How can a small helical binder cover exposed aromatic and aliphatic side chains while accommodating the acidic and basic groups around them? That is the problem posed by this site on an MbcA/ParS/Xre antitoxin family protein from Marinobacter salarius.

Target sequence: MDEFSKSLSEITGYTDERFHVAAVKAYFDIMNKFQLSTADAYTLIGSPERDVFDAWQRGEEGPRMTVDEMRTVSFLLRIHSALHTLFPDNEQAVAWVHRPNAHFGGKTPLEVMLVGRIEDVQKHLDEKL

Starting minibinder, 84 residues: SILEAALKAIDELVEKAEKRGASYVDELKEVRDIIERYVKAGNDDPEAALKEIMDKFLNDDVSKDGLIAVFDAPEIFEAVLEAQ

Folding the sequences together gives this model.
Amino acid sequence: MDEFSKSLSEITGYTDERFHVAAVKAYFDIMNKFQLSTADAYTLIGSPERDVFDAWQRGEEGPRMTVDEMRTVSFLLRIHSALHTLFPDNEQAVAWVHRPNAHFGGKTPLEVMLVGRIEDVQKHLDEKL
Amino acid sequence: SILEAALKAIDELVEKAEKRGASYVDELKEVRDIIERYVKAGNDDPEAALKEIMDKFLNDDVSKDGLIAVFDAPEIFEAVLEAQ
Repeated sequence: MDEFSKSLSEITGYTDERFHVAAVKAYFDIMNKFQLSTADAYTLIGSPERDVFDAWQRGEEGPRMTVDEMRTVSFLLRIHSALHTLFPDNEQAVAWVHRPNAHFGGKTPLEVMLVGRIEDVQKHLDEKL
Repeated sequence: SILEAALKAIDELVEKAEKRGASYVDELKEVRDIIERYVKAGNDDPEAALKEIMDKFLNDDVSKDGLIAVFDAPEIFEAVLEAQ
């Protein structure tokens, strides 16, 4: 077993505290921009311990995001970028997130993301670009 | 080398982002410039290259586009390392 296999997370920088701080800030900025309720934002990030989520929202020190939580932030950043390429006005981007969508069988993109299909929403938006 | 494979991967991401008009094209090009510098110098040190990328973008005012570039870099290195 080589060194790269054992320390992939260290090599990839996911343990960098600045990375986690930036990801948390971005997550709550996106929550704000997409007008997600606190309950939906809590579910979307994977329902961590409540006091952990509250600490992140307040910008306080707390446990670092897991790899899965970081990946969720990555997908949301890309969704935000794609929406603002397609819809320069934030109101239009928000409407898309909350409006029933035929591609998703009449579910809203938010509903699709809340059941863990965030990557599917991201890929659909990339196809529209 | 690992960094040569990473350079090829980031070149492809930049091309795709340009064709789509993505907001983060310039940030991806900055990542490419760092990786390319290591490759041209014969400095096959993926950990150092990644740290330099992280140091470039991760500050108190990092933009969402900068953060996308930060996420792309480790994902590229993971994919290249797994292919080894």

Every structure and outcome here is computed, with no binding measurement behind it. Each variant makes replacements in the parent, the best binder so far.

What follows from Y to N at position 24 and L to K at position 50? The loop tyrosine rests on target S81, and the helix 3 leucine on target T12.

Prediction: The pair is expected to hurt greatly. N24 finds no lasting partner, while K50 forms a salt bridge with target E10. That bridge apparently cannot make up for losing the ring, the leucine or both.

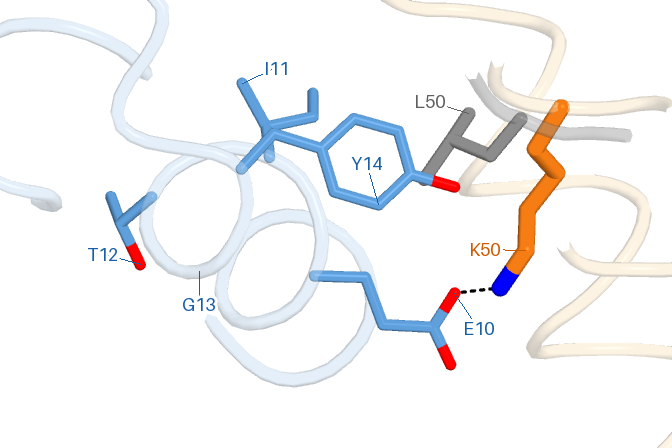
L to K at position 50 near target E10 and T12, with the old side chain gray, the new one orange and target residues blue. Here and below, any dashes link polar atoms that lie close in one sampled model; the text follows the consensus of the predictions, so the two can differ.

What about Y to E at position 24 with K to L at position 64? Y24 touches target S81. K64, on helix 4, lies against target L77 and H80 and pairs with target D29, close to the like charge of target K33.

Prediction: Predicted binding is sharply reduced. The complex has no reliable modelled arrangement, so contacts cannot explain the loss.

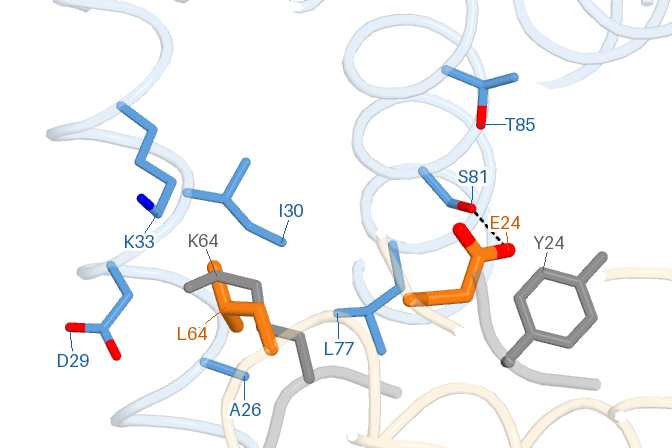
K to L at position 64 and Y to E at position 24, with target D29, K33 and S81.

How do L to M at position 50 and E to K at position 78 fare? L50 meets target T12, and E78, on helix 4, meets target L8.

Prediction: Together they are expected to help, and both enter the parent. M50 reaches target I11 as well as T12, and binder F77 also gains target I11. K78 keeps its packing but sits near positive target R71. Broader nonpolar contact may outweigh that repulsion, though neither replacement is tested alone.

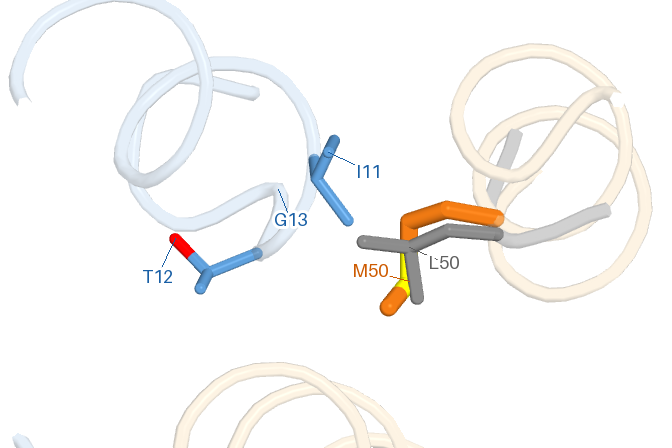
L to M at position 50, beside target I11 and T12.

What happens with K to E at position 64 and D to T at position 72? K64 pairs with target D29 near target K33, while D72, also on helix 4, pairs with target R78.

Prediction: Predicted binding is improved, and this variant becomes the parent. E64 makes a salt bridge to target K33 and a hydrogen bond to target H80, still touching target L77. T72 has no consistent contact. Turning a repulsion into an attraction plausibly offsets the bridges given up.

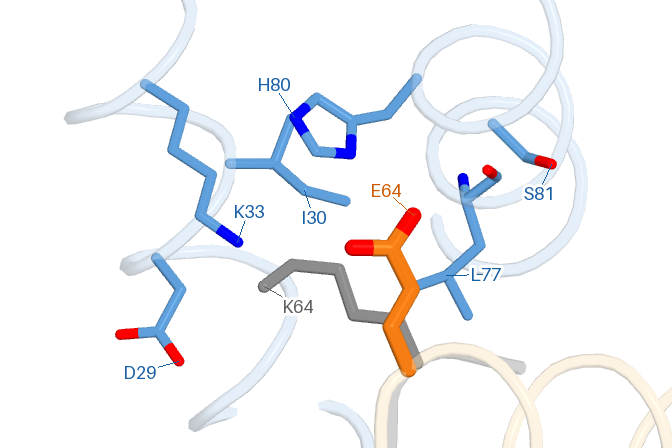
K to E at position 64, among target D29, K33 and H80.

What do Y to S at position 24 and E to K at position 47 do? Y24 leans on target S81, and E47, on helix 3, lies near the similarly charged target E10.

Prediction: Predicted binding is much reduced. K47 settles against target E10, but S24 makes no stable contact. Since relieving a repulsion ought to be favorable, the missing tyrosine is the likelier cause.

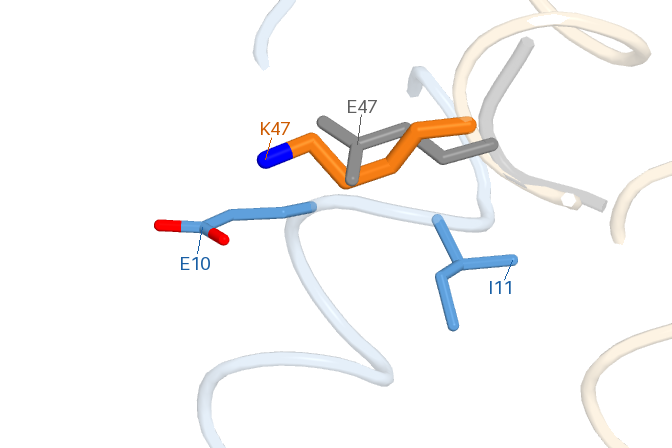
E to K at position 47, near target E10 and I11.

What comes of M to N at position 54 and F to E at position 77? M54, on helix 3, covers target G13, D16 and F19. F77, on helix 4, touches target I11.

Prediction: This variant is expected to hurt badly. N54 only grazes the target, and E77 lies against target L8. The binder shifts, its E64 losing target K33 and its L67 losing target F19 and A22. Polar groups probably cannot stand in for the nonpolar packing that seats these helices.

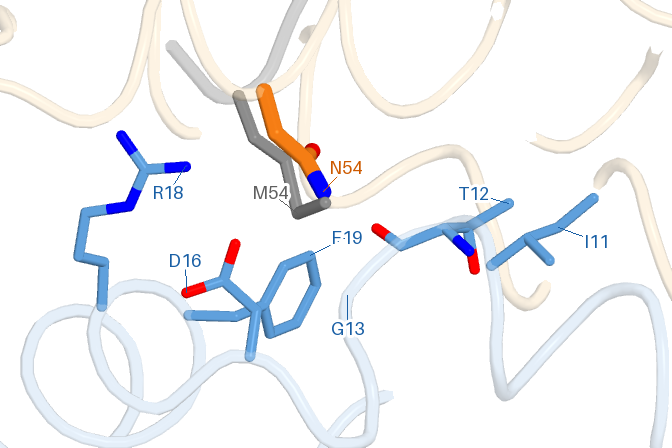
M to N at position 54, with target G13, D16 and F19.

How about L to I at position 58, E to H at position 64 and E to I at position 75? Loop residue L58 lies on target R18 and F19, while E64 and E75 bridge to target K33 and R71, respectively.

Prediction: Predicted binding is greatly reduced. I58 keeps only target R18, H64 hydrogen bonds to target D29, and I75 merely brushes target S74. Both the lost salt bridges and the thinner cover over target F19 may contribute.

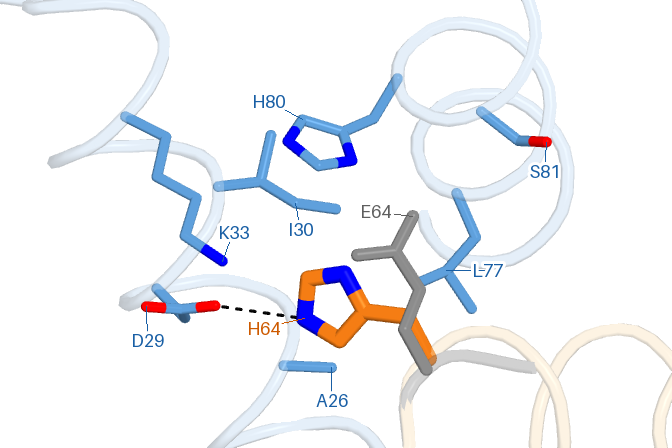
E to H at position 64, near target D29, K33 and L77.

What results from F to T at position 77 and E to K at position 82? F77 contacts target I11, and E82, late in helix 4, skims target F4.

Prediction: These replacements are expected to hurt considerably. T77 meets target L8 and T12, K82 has no regular partner, and binder L58 loses target F19. Removing the large ring may disturb the neighboring packing, though the charge reversal could also matter.

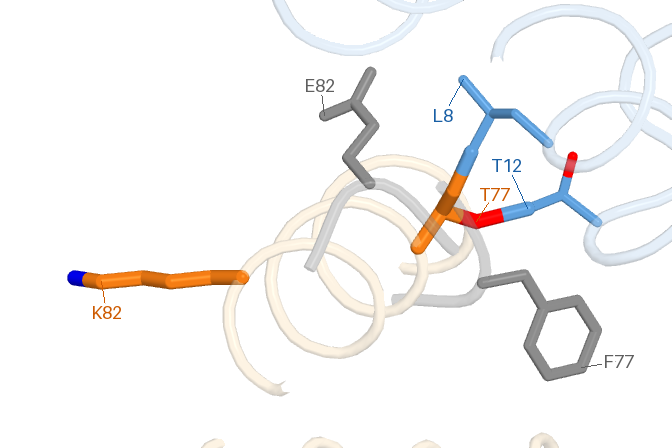
F to T at position 77 and E to K at position 82, with target L8 and T12 and the old binder laid onto the new pose.

What is the effect of V to M at position 70 and F to Q at position 71? Both helix 4 residues touch target F19, and F71 also nestles among target Y14, M70, V73, S74 and L77.

Prediction: Predicted binding is steeply reduced. The new methionine still meets target F19, but Q71 retains only target F19 and S74. A polar amide probably fills this largely hydrophobic pocket much less well than a phenyl ring.

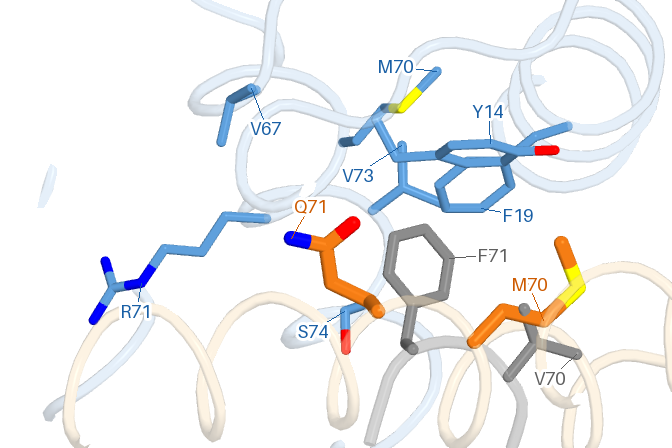
F to Q at position 71 and V to M at position 70, with target Y14, F19 and S74.

What about E to Q at position 64 and E to Q at position 82? E64 engages target K33, L77 and H80, whereas E82 hardly reaches target F4.

Prediction: Removing these charges is expected to hurt. Q64 keeps target L77 and the hydrogen bond to target H80 but loses the salt bridge, and Q82 makes no lasting contact. Glutamine has nearly the shape of glutamate, which suggests that the charge at position 64 matters.

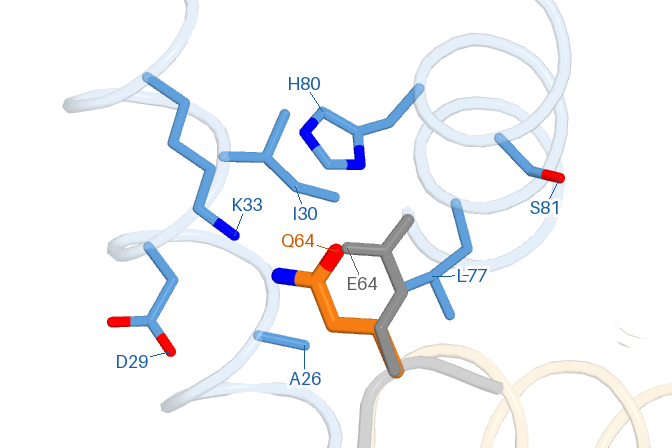
E to Q at position 64, beside target K33, L77 and H80.

How do E to K at position 64 and L to E at position 67 fare? E64 pairs with target K33, and L67, a helical turn along, sits against target F19, A22 and L77.

Prediction: Predicted binding is reduced by a wide margin. The binder moves, K64 has no stable partner, and E67 scarcely meets target L77. The cost of burying a carboxylate among nonpolar groups likely compounds the lost bridge.

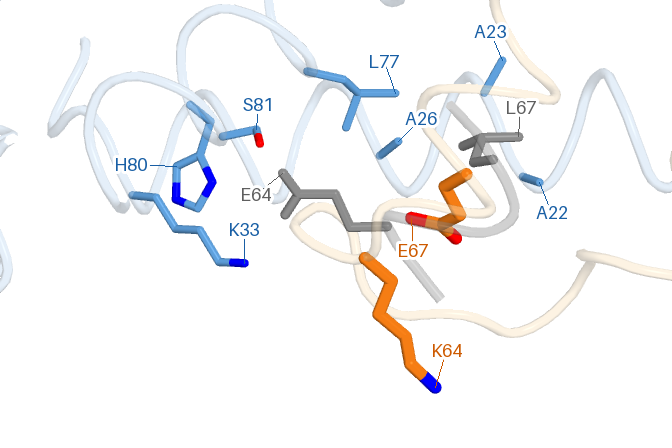
L to E at position 67 and E to K at position 64, with target A22, K33 and L77.

What follows from M to L at position 54 and F to L at position 77? M54 lies across target G13, D16 and F19, and F77 against target I11.

Prediction: Predicted binding is essentially unchanged, so the parent stays. Both leucines preserve the old contacts, suggesting that these positions accept other sizeable nonpolar side chains.

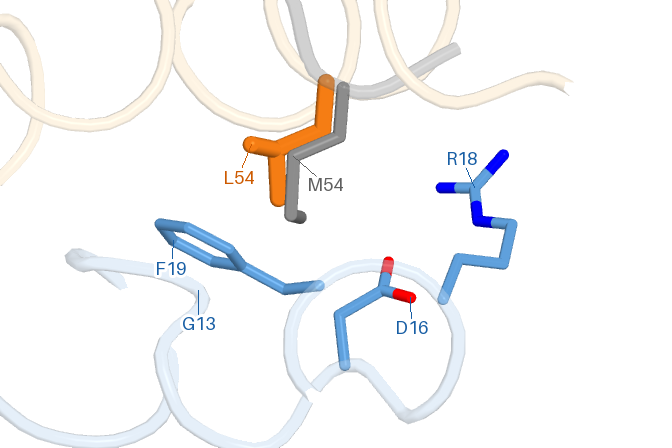
M to L at position 54, near target G13, D16 and F19.

What if M to L at position 54 comes with K to E at position 78 instead? M54 has the same partners, and K78 touches target L8 beside positive target R71.

Prediction: This combination is expected to help, and both replacements carry forward. L54 keeps the methionine's contacts. The restored E78 touches target L8 and T12 and bridges to target R71, while binder E75 switches to target R78. Better charge pairing is the likely reason. Binder Y24 loses target S81 here, so that contact alone may not explain the earlier tyrosine results.

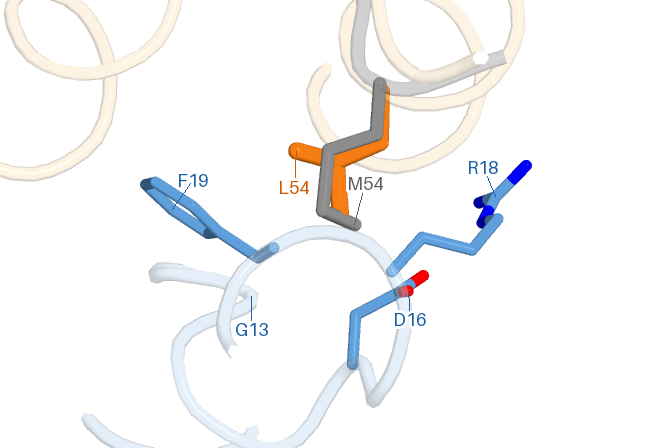
M to L at position 54, with target D16, R18 and F19.

What do R to K at position 20 and E to L at position 82 bring? R20, on helix 1, bridges to target D126 and touches target L129. E82 grazes target F4.

Prediction: Little change in binding is expected, and neither replacement is kept. K20 retains both partners, so either positive side chain seems to serve. L82 settles on target F4 without evident net benefit.

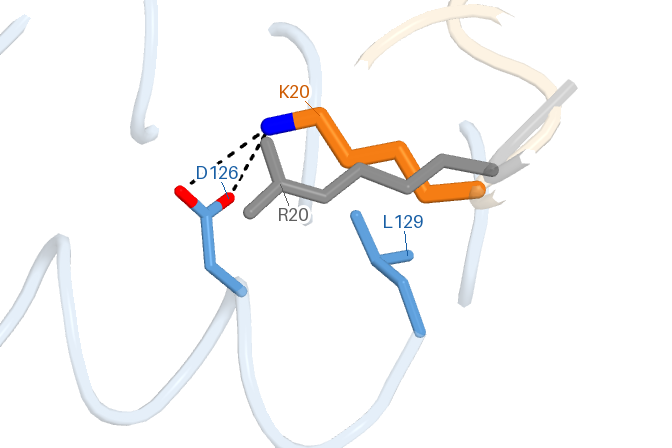
R to K at position 20, beside target D126 and L129.

What happens with S to G at position 1, A to L at position 22 and P to A at position 74? The first two are loop residues without regular target partners. P74, in helix 4, touches target T12, Y14 and F19.

Prediction: Predicted binding is improved, and all three join the parent. G1 remains free, L22 reaches target L129, and A74 keeps target T12 and Y14. Binder Y24 regains target S81, and binder T72 hydrogen bonds to target R78. The gain may come from added nonpolar contact, from alanine suiting a helix better than proline, or from both.

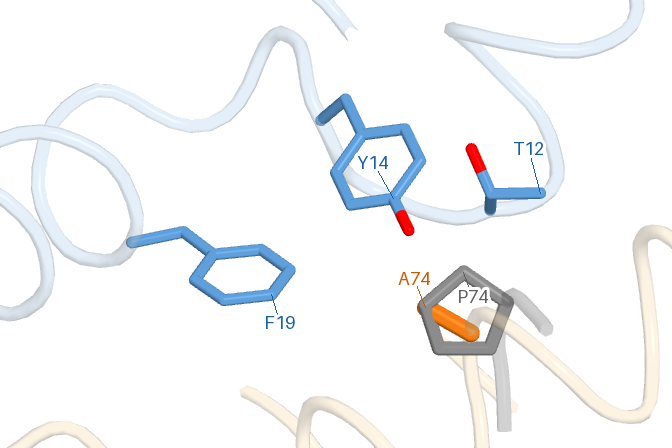
P to A at position 74, with target T12, Y14 and F19.

How about E to K at position 47 and A to S at position 79? E47 now just brushes target I11, and A79, on helix 4, has no consistent target contact.

Prediction: Predicted binding is about the same, and the parent stands. K47 skims target E10 and I11, and S79 stays unengaged. This tolerance of lysine adds to the suspicion that losing Y24 caused the earlier drop involving K47.

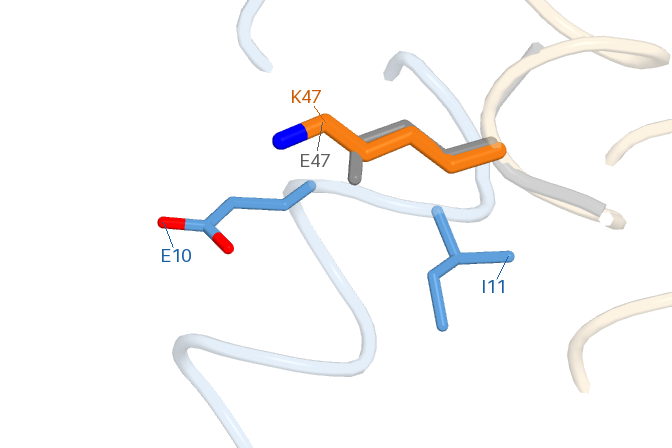
E to K at position 47, beside target E10 and I11.

The best design carries G1, L22, M50, L54, E64, T72 and A74, with position 78 back at its original glutamate. Its predicted binding is greatly improved over the start, and its interface is modelled with confidence.

Final sequence: GILEAALKAIDELVEKAEKRGLSYVDELKEVRDIIERYVKAGNDDPEAAMKEILDKFLNDDVSEDGLIAVFTAAEIFEAVLEAQ

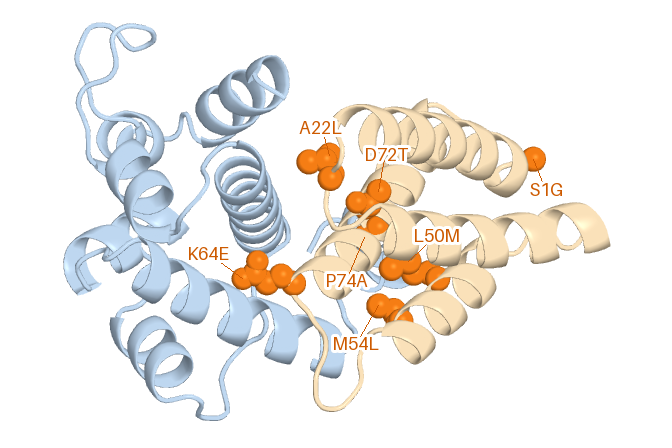
The final complex, with the target pale blue, the binder pale orange and side chains that differ from the start as orange spheres.

Because replacements come in groups, the needs of single positions are inferences. The predictions favor a nonpolar center, with binder F71 in the pocket lined by target Y14, F19 and L77, and binder L58, L67 and V70 gathered around target F19. They also favor sizeable nonpolar side chains nearby: methionine at 50, leucine or methionine at 54, and phenylalanine or leucine at 77. Tyrosine at 24, leucine at 22 and alanine at 74 belong to the favored combination too.

Around that center, the predictions favor matched charges: glutamates at binder positions 64, 75 and 78 facing target K33, R78 and R71, and a positive side chain at 20 facing target D126. They argue against small or polar substitutes in the nonpolar center, against removing the ring at 24, and against giving up the negative charge at 64.